Reading a modelled nanobody interface on a DUF7673 domain, one mutation at a time

The target is a DUF7673 domain-containing protein from Rhodanobacter, shown here as a sequence that may be one domain of the full protein: MAIPDLSVIISAPAEHDPTQPTPEELAAMHHLAEVALGNSGQASRCANFLLAWADADSFGAYDPTDIWACDPTVIRDTVTVFGLIARVSECPELLDPTIRDELAAIATKWRR

The binder is a nanobody of 116 residues, and its starting sequence was: EVQLVESGGGLVQAGGSLRLSCAASGSISSAIRVGWYRQAPGKQRVVVASITKRDFKSYSNSVKGRFTISRDNAKNTVYLQMNSLKPEDTAVYYCWLADVDFREYWGQGTQVTVSS

Predicted structure:
């Protein structure tokens, strides 16, 4: 008979405003931005995702099959961020102003 | 460079209405977003409403159903219609714009005071 692991009994977490990103969602956003600024073969696909979220009219739409060419961690973070987008319905730099400089750099690198 | 000038603030009784206007010196039709922030005494500046190039409108939960953002591209003007005003809406309201380089432009702010 298993003894309950007291370390699994987590004290009530700080209440999260559902209109705000969680720490995991913020980390996913920034990881995708870091990849988009890198030199890997998936960099443009992360950029397409983030810039389309920012403004598809200016930067182009995202092709959801881009995820097929991404590493598992990028796939997970893309799904995490898409869940955030669906939940909050807000632009990325309005949810997290600290991503603004990264988005500006991504736009400069990948603007079509 | 874009310059933004707000107008329409003032003192109003709870339940009343105000319409804020923001005149832009440059074209707002090319901005990726335009909107309104507010800053209540002792609090951080927070987004109230925004509107995208395709007129997608977004509102904070505290103002949904009471406030309406709109824009007139021909007049280079963005508006915030504020109805059913409450004392907690008291703040300085700032017009705000983001361009395609994610540069942000801010107006000087207009005071809105809602008395009970």
């Amino acid at each position: 008979m298993a003894i309950p692991d007291l370390s699994v009994i987590i004290s009530a977490p700080a209440e999260h405003d559902p209109t705000q990103p969680t720490p995991e969602e913020l980390a996913a956003m920034h990881h995708l931005a870091e990849v988009a600024l890198g030199n890997s073969g998936q960099a443009s696909r992360c950029a397409n995702f983030l810039l389309a979220w920012a403004d598809a009219d200016s930067f182009g739409a995202y092709d959801p099959t881009d995820i097929w060419a991404c590493d598992p961690t990028v796939i997970r973070d893309t799904v995490t961020v898409f869940g955030l987008i669906a939940r909050v319905s807000e632009c990325p730099e309005l949810l997290d102003p600290t991503i603004r400089d990264e988005l500006a750099a991504i736009a400069t690198k990948w603007r079509r | 460079e874009v310059q933004l000038v707000e107008s329409g603030g003032g003192l109003v009784q709870a339940g009343g209405s105000l319409r804020l206007s923001c005149a832009a010196s440059g074209s707002i039709s090319s901005a990726i977003r335009v909107g309104w922030y507010r800053q209540a005494p002792g609090k951080q500046r927070v987004v109230v409403a925004s509107i995208t190039k395709r007129d997608f409108k977004s509102y904070s939960n505290s103002v949904k159903g009471r406030f309406t953002i709109s824009r007139d591209n021909a007049k280079n003007t963005v508006y915030l219609q504020m109805n059913s005003l409450k004392p907690e809406d008291t703040a300085v309201y700032y017009c705000w714009l983001a361009d395609v380089d994610f540069r942000e432009y801010w107006g000087q702010g207009t005071q809105v005071t809602v008395s009970s």

Everything below, the structures as well as the rankings, was computed; nothing was measured in an assay. Both chains are numbered sequentially from their first residue, so the nanobody numbers do not follow a standard antibody scheme.

The site on the target is mostly helical, with a few loop residues at its edges. It mixes two characters. One is acidic: target residues Asp55, Asp57, Glu90 and Glu93. The other is hydrophobic: target residues Leu51, Ala54, Phe59, Leu94, Leu103, Ala104 and Ala107. Two basic target residues, Arg100 and Arg111, complete the picture.

In the starting model, all three binder loops took part. In CDR1, binder Ile32 packed against target Asp55, while binder Arg33 formed a salt bridge with target Glu93, hydrogen-bonded to the backbone of target Ala54 and touched target Cys91 and Leu94. In CDR2, binder Lys53 and Arg54 lay against target Asp57, with Arg54 also paired to it by charge, and binder Ser58 hydrogen-bonded to target Glu90. In CDR3, binder Phe102 sat among target Ala54, Phe59, Glu93, Leu103 and Ala104. Binder Trp96 touched target Leu94, and binder Asp101 and Glu104 formed salt bridges with target Arg111 and Arg100.

The first variant carried two CDR3 mutations, p.Ala98Leu and p.Glu104Gln. It ranked far better than the starting design and became the parent for what followed. Binder Ala98 had made no steady contact, whereas Leu98 packed against target Glu93. At position 104 the salt bridge with target Arg100 disappeared, though Gln104 still rested on that residue. Binder Phe102 also picked up target Ala107. The larger hydrophobic side chain at 98 may have helped, but the mutations came together and neither can be credited alone.

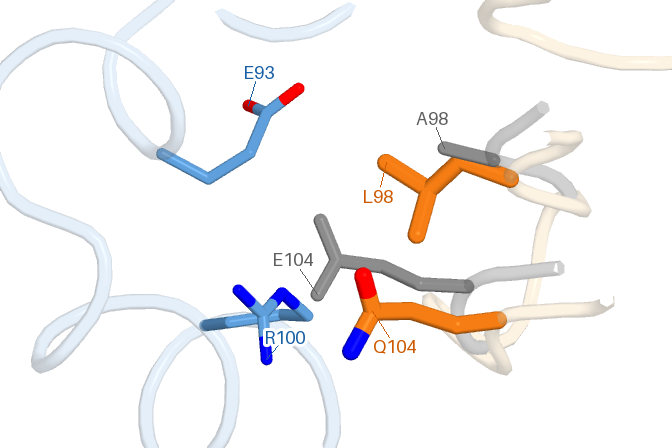
Close-up of p.Ala98Leu and p.Glu104Gln, with the old side chains in gray, the new ones in orange and target residues Glu93 and Arg100 in blue. Only one of the repeated predictions is pictured each time, with dashes for its possible hydrogen bonds; only those that persist from model to model count as bonds in the text.

Next came p.Asp55Gly, in CDR2 of the binder. This variant ranked about level with the parent, which stayed in place. Binder Asp55 had no steady contact with the target, and neither did the glycine that replaced it. With no interaction to lose, a neutral result is what one would expect, even though the mutation removed both a charge and a side chain.

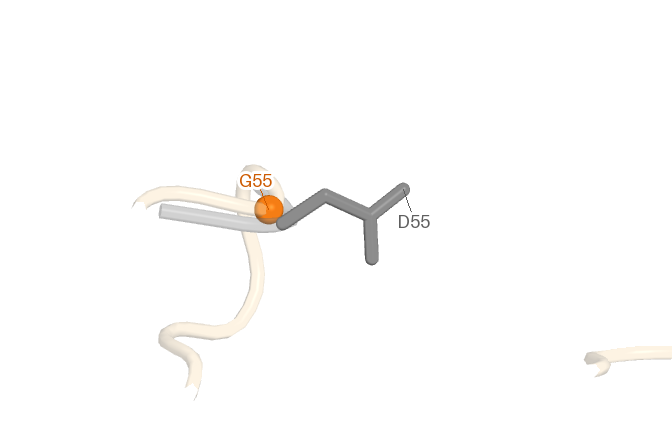
Close-up of p.Asp55Gly in the binder, where no target residue is close enough to be drawn.

The mutation p.Arg54Ala tested a neighbouring CDR2 residue that did touch the target. The prediction again put variant and parent about even, and the parent was kept. Binder Arg54 had packed against target Asp57 and formed a salt bridge with it; Ala54 did neither. The model therefore placed little weight on this charge pair, possibly because binder Lys53 supplied another positive charge nearby.

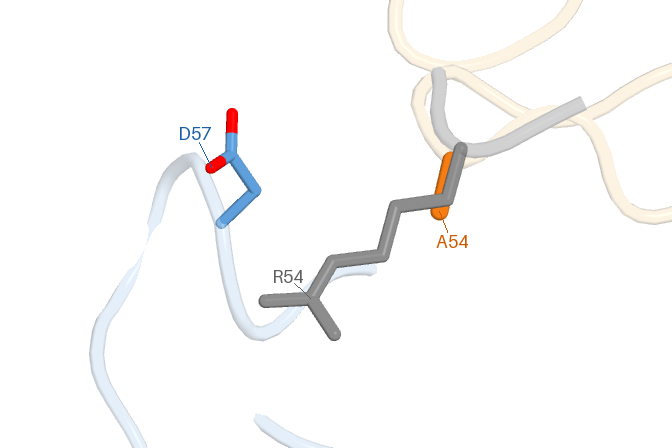
Close-up of p.Arg54Ala in the binder, with target residue Asp57.

In CDR3, p.Val100Trp exchanged a modest side chain for a very large one. The variant was predicted to bind far worse, so the parent did not change. Binder Val100 had made only glancing contact with target Ser58, Phe59, Ala107 and Arg111. With tryptophan there, the model could not settle on a reliable placement, so there are no new contacts to interpret. Sheer size is a plausible reason: the space beside Val100 may not admit so bulky a ring system.

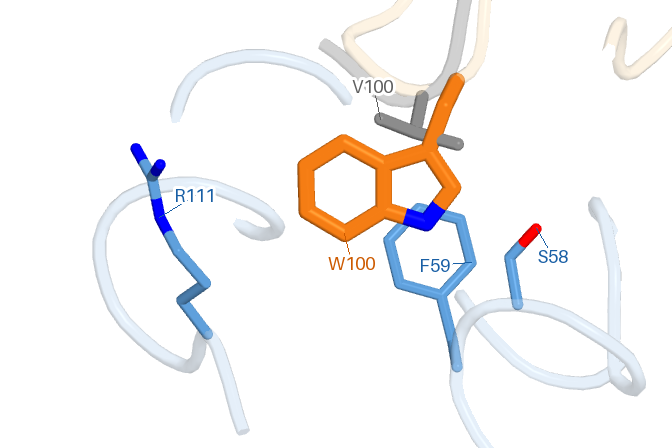
Close-up of p.Val100Trp in the binder, with target residues Ser58, Phe59 and Arg111.

The variant with p.Arg33Lys kept the positive charge in CDR1 but changed the group that carries it. It ranked far worse than the parent, which was retained. Binder Arg33 had joined target Glu93 by a salt bridge and the backbone of target Ala54 by a hydrogen bond. Lys33 paired with target Glu90 instead and lost both of those links, although it still packed against target Cys91 and now Leu94. Positive charge alone, it seems, was not an adequate substitute for arginine.

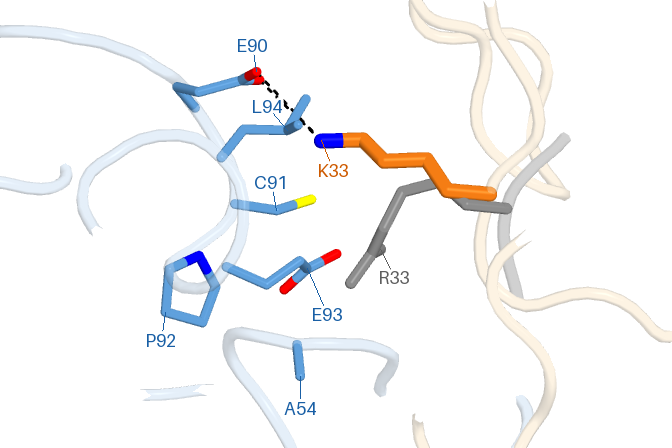
Close-up of p.Arg33Lys in the binder, with target residues Ala54, Glu90, Cys91, Pro92, Glu93 and Leu94.

Two mutations were then combined, p.Lys53Tyr in CDR2 and p.Phe102Ile in CDR3. The modelled interface deteriorated badly, and the parent stood. Binder Lys53 had hydrogen-bonded to target Ser58. Binder Phe102 had been surrounded by target Leu51, Ala54, Phe59, Arg100, Leu103, Ala104 and Ala107. Neither replacement could be placed with confidence. Loss of the aromatic ring at 102 is a reasonable suspect given how many residues it touched, but this pair cannot separate the two effects.

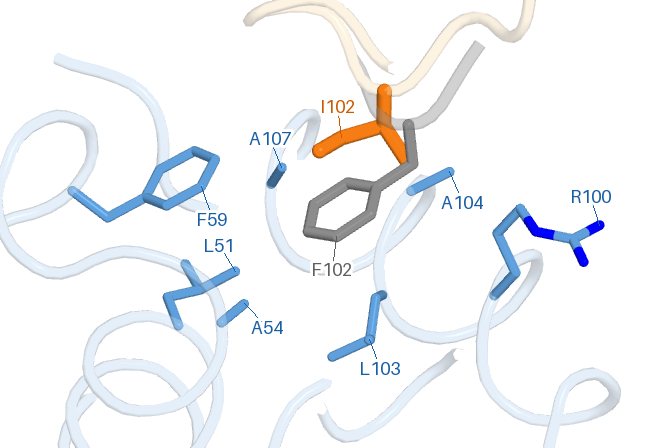
Close-up of p.Phe102Ile laid onto the pose of the parent, with target residues Leu51, Ala54, Phe59, Arg100, Leu103, Ala104 and Ala107.

Another double variant joined p.Ser50Asn in CDR2 to p.Leu98Trp in CDR3. It came out far behind in the prediction, leaving the parent as it was. Asn50 gained a hydrogen bond to target Glu93, and Trp98 moved its packing from target Glu93 to target Leu103 and Ala104. The whole pose shifted, however: binder Asp101 lost its salt bridge with target Arg111, and binder Phe102 lost target Leu51 and Ala54. The bulk of tryptophan may have forced the shift, though the paired mutation leaves that open.

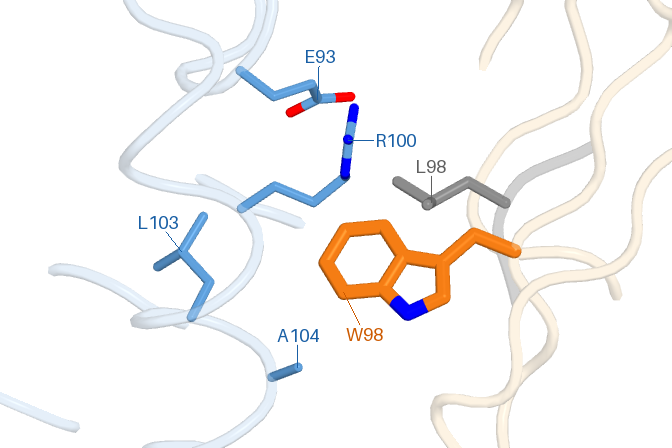
Close-up of p.Leu98Trp in the binder, with target residues Glu93, Arg100, Leu103 and Ala104.

Position 33 was revisited with p.Arg33Asn, which removed the charge and shortened the side chain. There was little to choose between this variant and the parent, and the parent was kept. Asn33 gave up the hydrogen bond to the backbone of target Ala54 and the packing on target Cys91, but it held on to target Glu93 through a hydrogen bond. Compared with the lysine variant, this suggests that a polar link to Glu93 matters more here than positive charge as such.

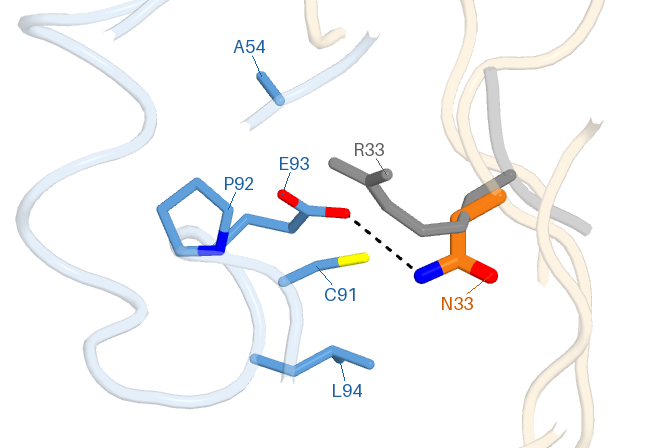
Close-up of p.Arg33Asn in the binder, with target residues Ala54, Cys91, Pro92, Glu93 and Leu94.

With p.Asp101Phe, an acidic CDR3 residue became a large aromatic one. The variant ranked worse, and the parent remained. Binder Asp101 had formed a salt bridge with target Arg111; Phe101 offered only a marginal contact with target Ala104. Binder Arg33 also lost its hydrogen bond to the backbone of target Ala54. The simplest reading is that an uncharged ring could not replace the attraction between aspartate and arginine.

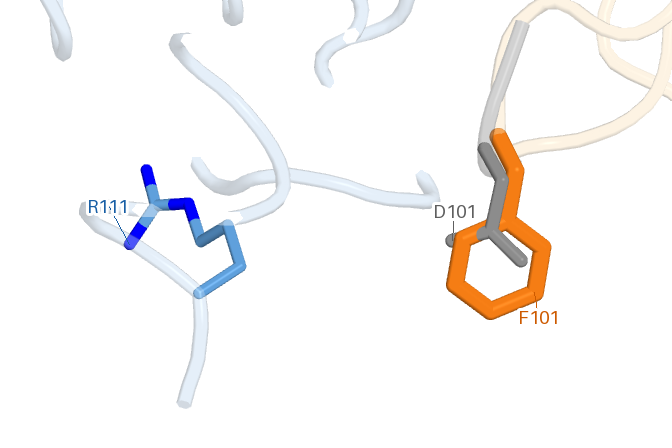
Close-up of p.Asp101Phe in the binder, with target residue Arg111.

The next variant paired p.Phe56His in CDR2 with p.Gln104Trp in CDR3. It was predicted to bind far worse than the parent, which was not replaced. His56 exchanged packing on target Ser89 for a hydrogen bond to that residue's backbone, and Trp104 added target Leu94 to the existing contact with Arg100. Locally that looks like a gain, yet the pose shifted, and binder Phe102 lost its packing on target Arg100. The new contacts do not explain the large drop, nor can it be assigned to either mutation.

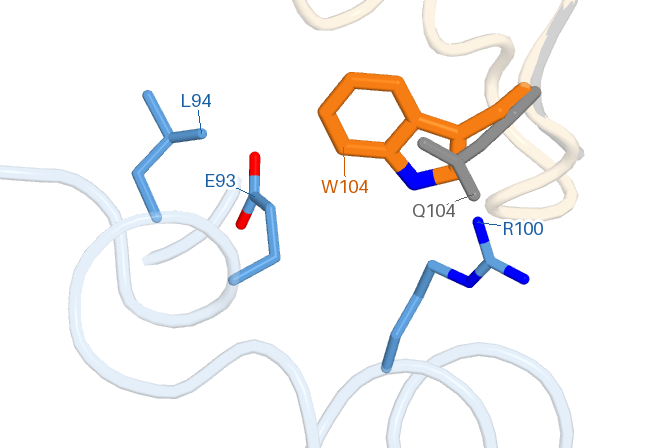
Close-up of p.Gln104Trp in the binder, with target residues Glu93, Leu94 and Arg100.

Two CDR3 mutations, p.Trp96Met and p.Val100Thr, were tried together. The variant ranked better and became the new parent. Binder Trp96 had only grazed target Glu93 and Leu94, and Met96 made no steady contact at all. Thr100 formed a hydrogen bond to target Arg111 through its own backbone, and binder Phe102 gained a backbone hydrogen bond to target Arg100. The gain may reflect these added polar links, but since they come from the backbone, they say little about the threonine side chain, and the two mutations were never separated.

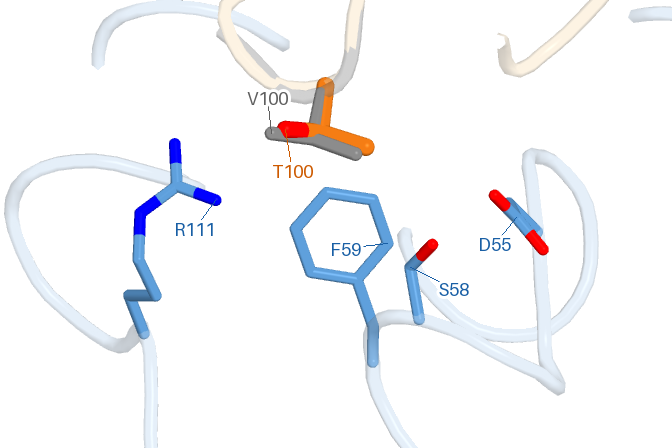
Close-up of p.Val100Thr in the binder, with target residues Asp55, Ser58, Phe59 and Arg111.

A subtle CDR1 change followed, p.Ile32Leu, between two hydrophobic side chains of the same size but different branching. The modelled interface improved, and this variant took over as the parent. Binder Ile32 had packed against target Asp55; Leu32 kept that contact and added target Phe59. Elsewhere, binder Arg33 recovered its hydrogen bond to the backbone of target Ala54, and binder Phe56 packed against target Ser89. The extra hydrophobic contact with Phe59 is a plausible contributor.

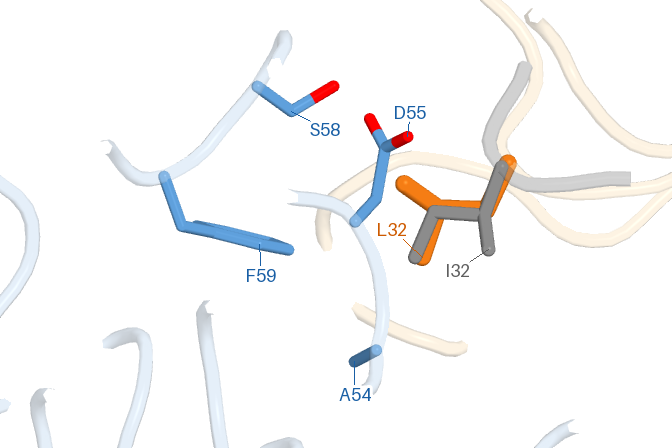
Close-up of p.Ile32Leu in the binder, with target residues Ala54, Asp55, Ser58 and Phe59.

The pair p.Ser58His, in CDR2, and p.Leu98Ile, in CDR3, was tested against this updated parent. It ranked far worse, so the parent was unchanged. Binder Ser58 had hydrogen-bonded to target Glu90. His58 packed against Glu90 and Ser89 and hydrogen-bonded to the Ser89 backbone, while Ile98 still touched target Glu93. Binder Arg54 lost its salt bridge with target Asp57, and binder Val47 lost target Leu94. The larger histidine may have disturbed its surroundings, but the isoleucine could also have played a part.

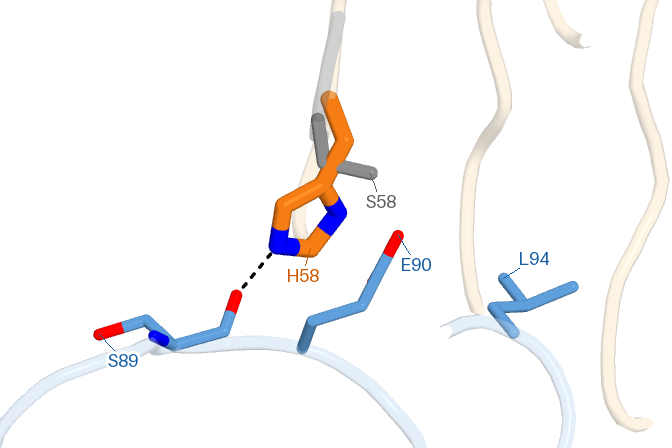
Close-up of p.Ser58His in the binder, with target residues Ser89, Glu90 and Leu94.

A third replacement at position 33, p.Arg33Trp, put an aromatic side chain in place of the arginine. This variant fell far behind in the prediction, and the parent held. Trp33 packed against target Cys91, Glu93 and Leu94, but the salt bridge with Glu93 and the hydrogen bond to the backbone of target Ala54 were gone. Contact with Glu93 was thus preserved without any polar link to it, which fits the pattern from lysine and asparagine.

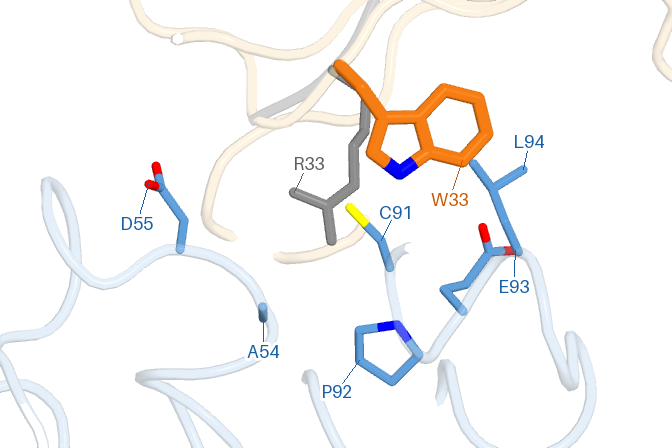
Close-up of p.Arg33Trp in the binder, with target residues Ala54, Asp55, Cys91, Pro92, Glu93 and Leu94.

Binder position 102 was then changed on its own, by p.Phe102Leu. The variant was predicted to bind far worse, and the parent was kept. In the parent, Phe102 packed against target Leu51, Ala54, Phe59, Arg100, Leu103, Ala104 and Ala107, and its backbone hydrogen-bonded to Arg100. Leu102 could not be positioned reliably. Leucine is hydrophobic too, so greasiness alone was apparently not enough; the size and flat ring of phenylalanine probably matter.

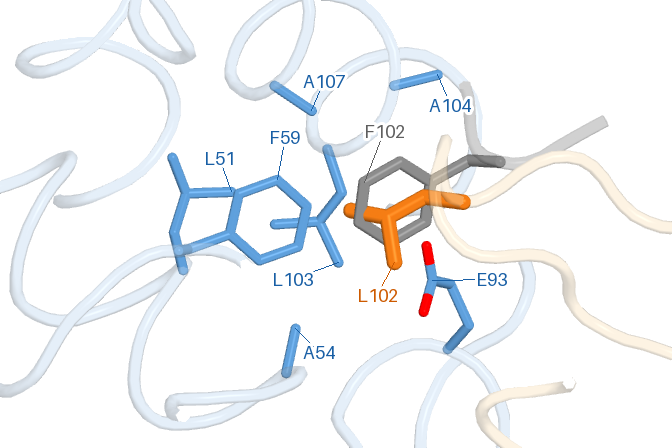
Close-up of p.Phe102Leu in the binder, with target residues Leu51, Ala54, Phe59, Glu93, Leu103, Ala104 and Ala107.

The same residue was also replaced through p.Phe102Pro. Here too the variant ranked far worse, with no change of parent. The contacts at stake were the same hydrophobic group and the backbone hydrogen bond to target Arg100, and again the model gave no dependable placement for the new residue. Proline lacks the aromatic ring and also has no backbone N-H to offer, so either loss could contribute.

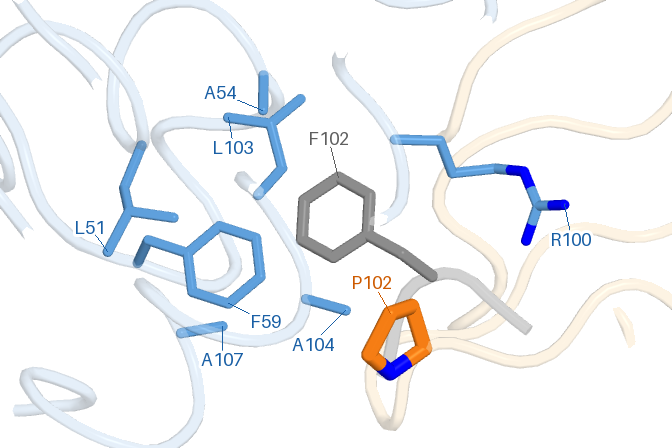
Close-up of p.Phe102Pro laid onto the pose of the parent, with target residues Leu51, Ala54, Phe59, Arg100, Leu103, Ala104 and Ala107.

Two CDR2 mutations, p.Lys53Arg and p.Phe56Tyr, formed the next variant. It came out roughly equal to the parent, which was retained. Arg53 kept the packing on target Asp57 and the hydrogen bond to target Ser58, and added a salt bridge with target Asp55. Tyr56, in contrast, lost the contact with target Ser89 that Phe56 had made. A gain and a loss may have cancelled, though the combined test cannot show it.

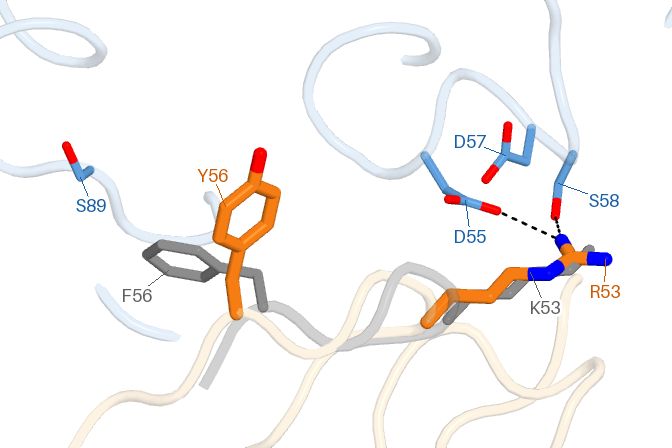
Close-up of p.Lys53Arg and p.Phe56Tyr in the binder, with target residues Asp55, Asp57, Ser58 and Ser89.

Binder position 54 returned with p.Arg54Ser. The ranking barely moved, and the parent remained. Ser54 made no steady contact, so the packing and salt bridge with target Asp57 were lost, but binder Lys53 now formed a salt bridge with that same aspartate. As with alanine, the arginine appeared dispensable, and here the neighbouring lysine visibly took over its charge pairing.

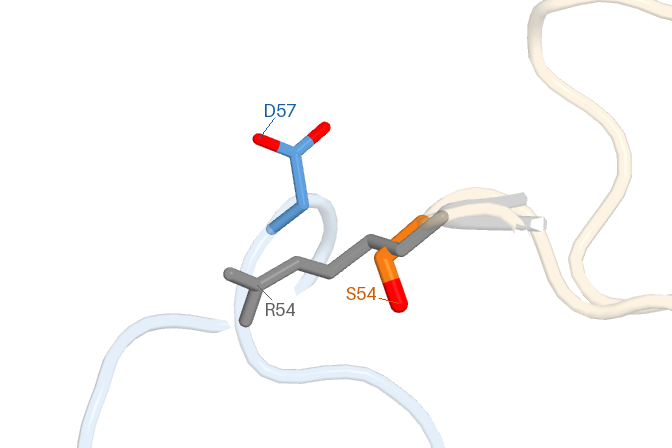
Close-up of p.Arg54Ser in the binder, with target residue Asp57.

The mutation p.Ser58Lys placed a long, positively charged side chain near target Glu90. The variant ranked worse, and the parent was not displaced. Despite the opposite charges, no salt bridge with Glu90 was modelled: Lys58 hydrogen-bonded to the backbone of target Val88 instead, and the serine's hydrogen bond to Glu90 was lost. Binder Val47, Arg54 and Phe56 also lost contacts with target Leu94, Asp57 and Ser89. A small polar residue probably suits this position better than a long one.

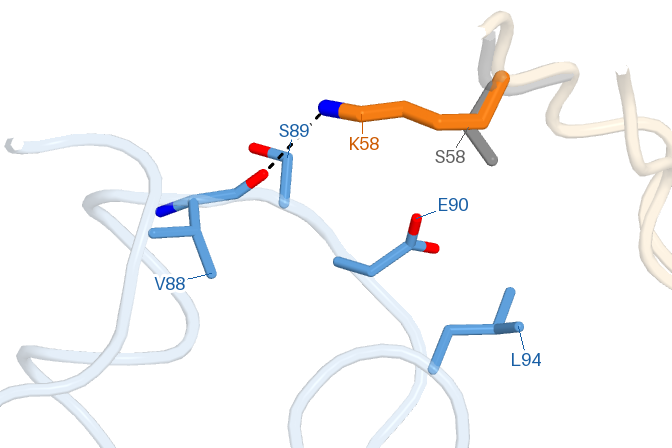
Close-up of p.Ser58Lys in the binder, with target residues Val88, Ser89, Glu90 and Leu94.

The overall best was therefore the variant that introduced p.Ile32Leu. Relative to the starting design it carried p.Ile32Leu, p.Trp96Met, p.Ala98Leu, p.Val100Thr and p.Glu104Gln, and it was predicted to bind far better. Its sequence is: EVQLVESGGGLVQAGGSLRLSCAASGSISSALRVGWYRQAPGKQRVVVASITKRDFKSYSNSVKGRFTISRDNAKNTVYLQMNSLKPEDTAVYYCMLLDTDFRQYWGQGTQVTVSS

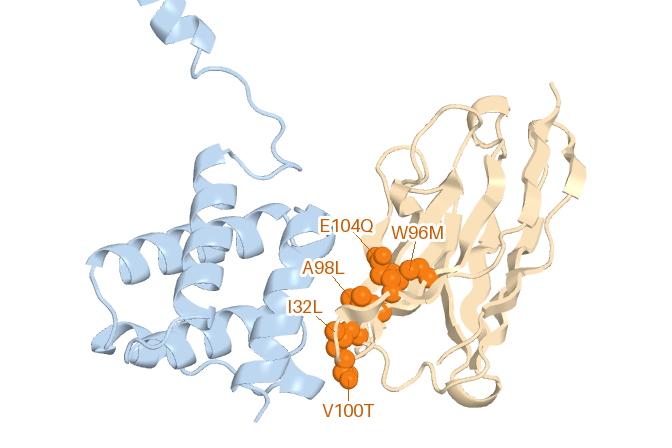
The whole final complex, with the target in pale blue, the binder in pale orange and the side chains that differ from the start as orange spheres.

What does this target want from a binder? The predictions favor, above all, a phenylalanine at binder position 102, set among target Leu51, Ala54, Phe59, Leu103, Ala104 and Ala107. Leucine and proline each failed to keep a confident pose there, and isoleucine did no better in a paired test. At position 33, they favor a side chain that makes a polar link to target Glu93: arginine and asparagine ranked alike, while lysine, which turned to Glu90, and tryptophan, which only packed, fell far behind.

Around that core, an acidic residue at 101 is favored to meet target Arg111, a small polar serine at 58 to meet target Glu90, and leucine at 32 to reach target Asp55 and Phe59. At 98, leucine belonged to the favored designs, but every test there was paired with another mutation, so its own share is uncertain. The same caution applies to methionine at 96, threonine at 100 and glutamine at 104.

Other positions look tolerant. Arginine at 54 could become alanine or serine with little change, and binder Asp55 could become glycine. Arginine at 53 was acceptable alongside tyrosine at 56. The clearest thing to avoid is a tryptophan at 100, and tryptophan at 98 or 104 also appeared only in variants that ranked far worse, each with a second mutation. New contacts were a poor guide by themselves: several variants gained some and still fell behind when the pose shifted or an established polar link was lost.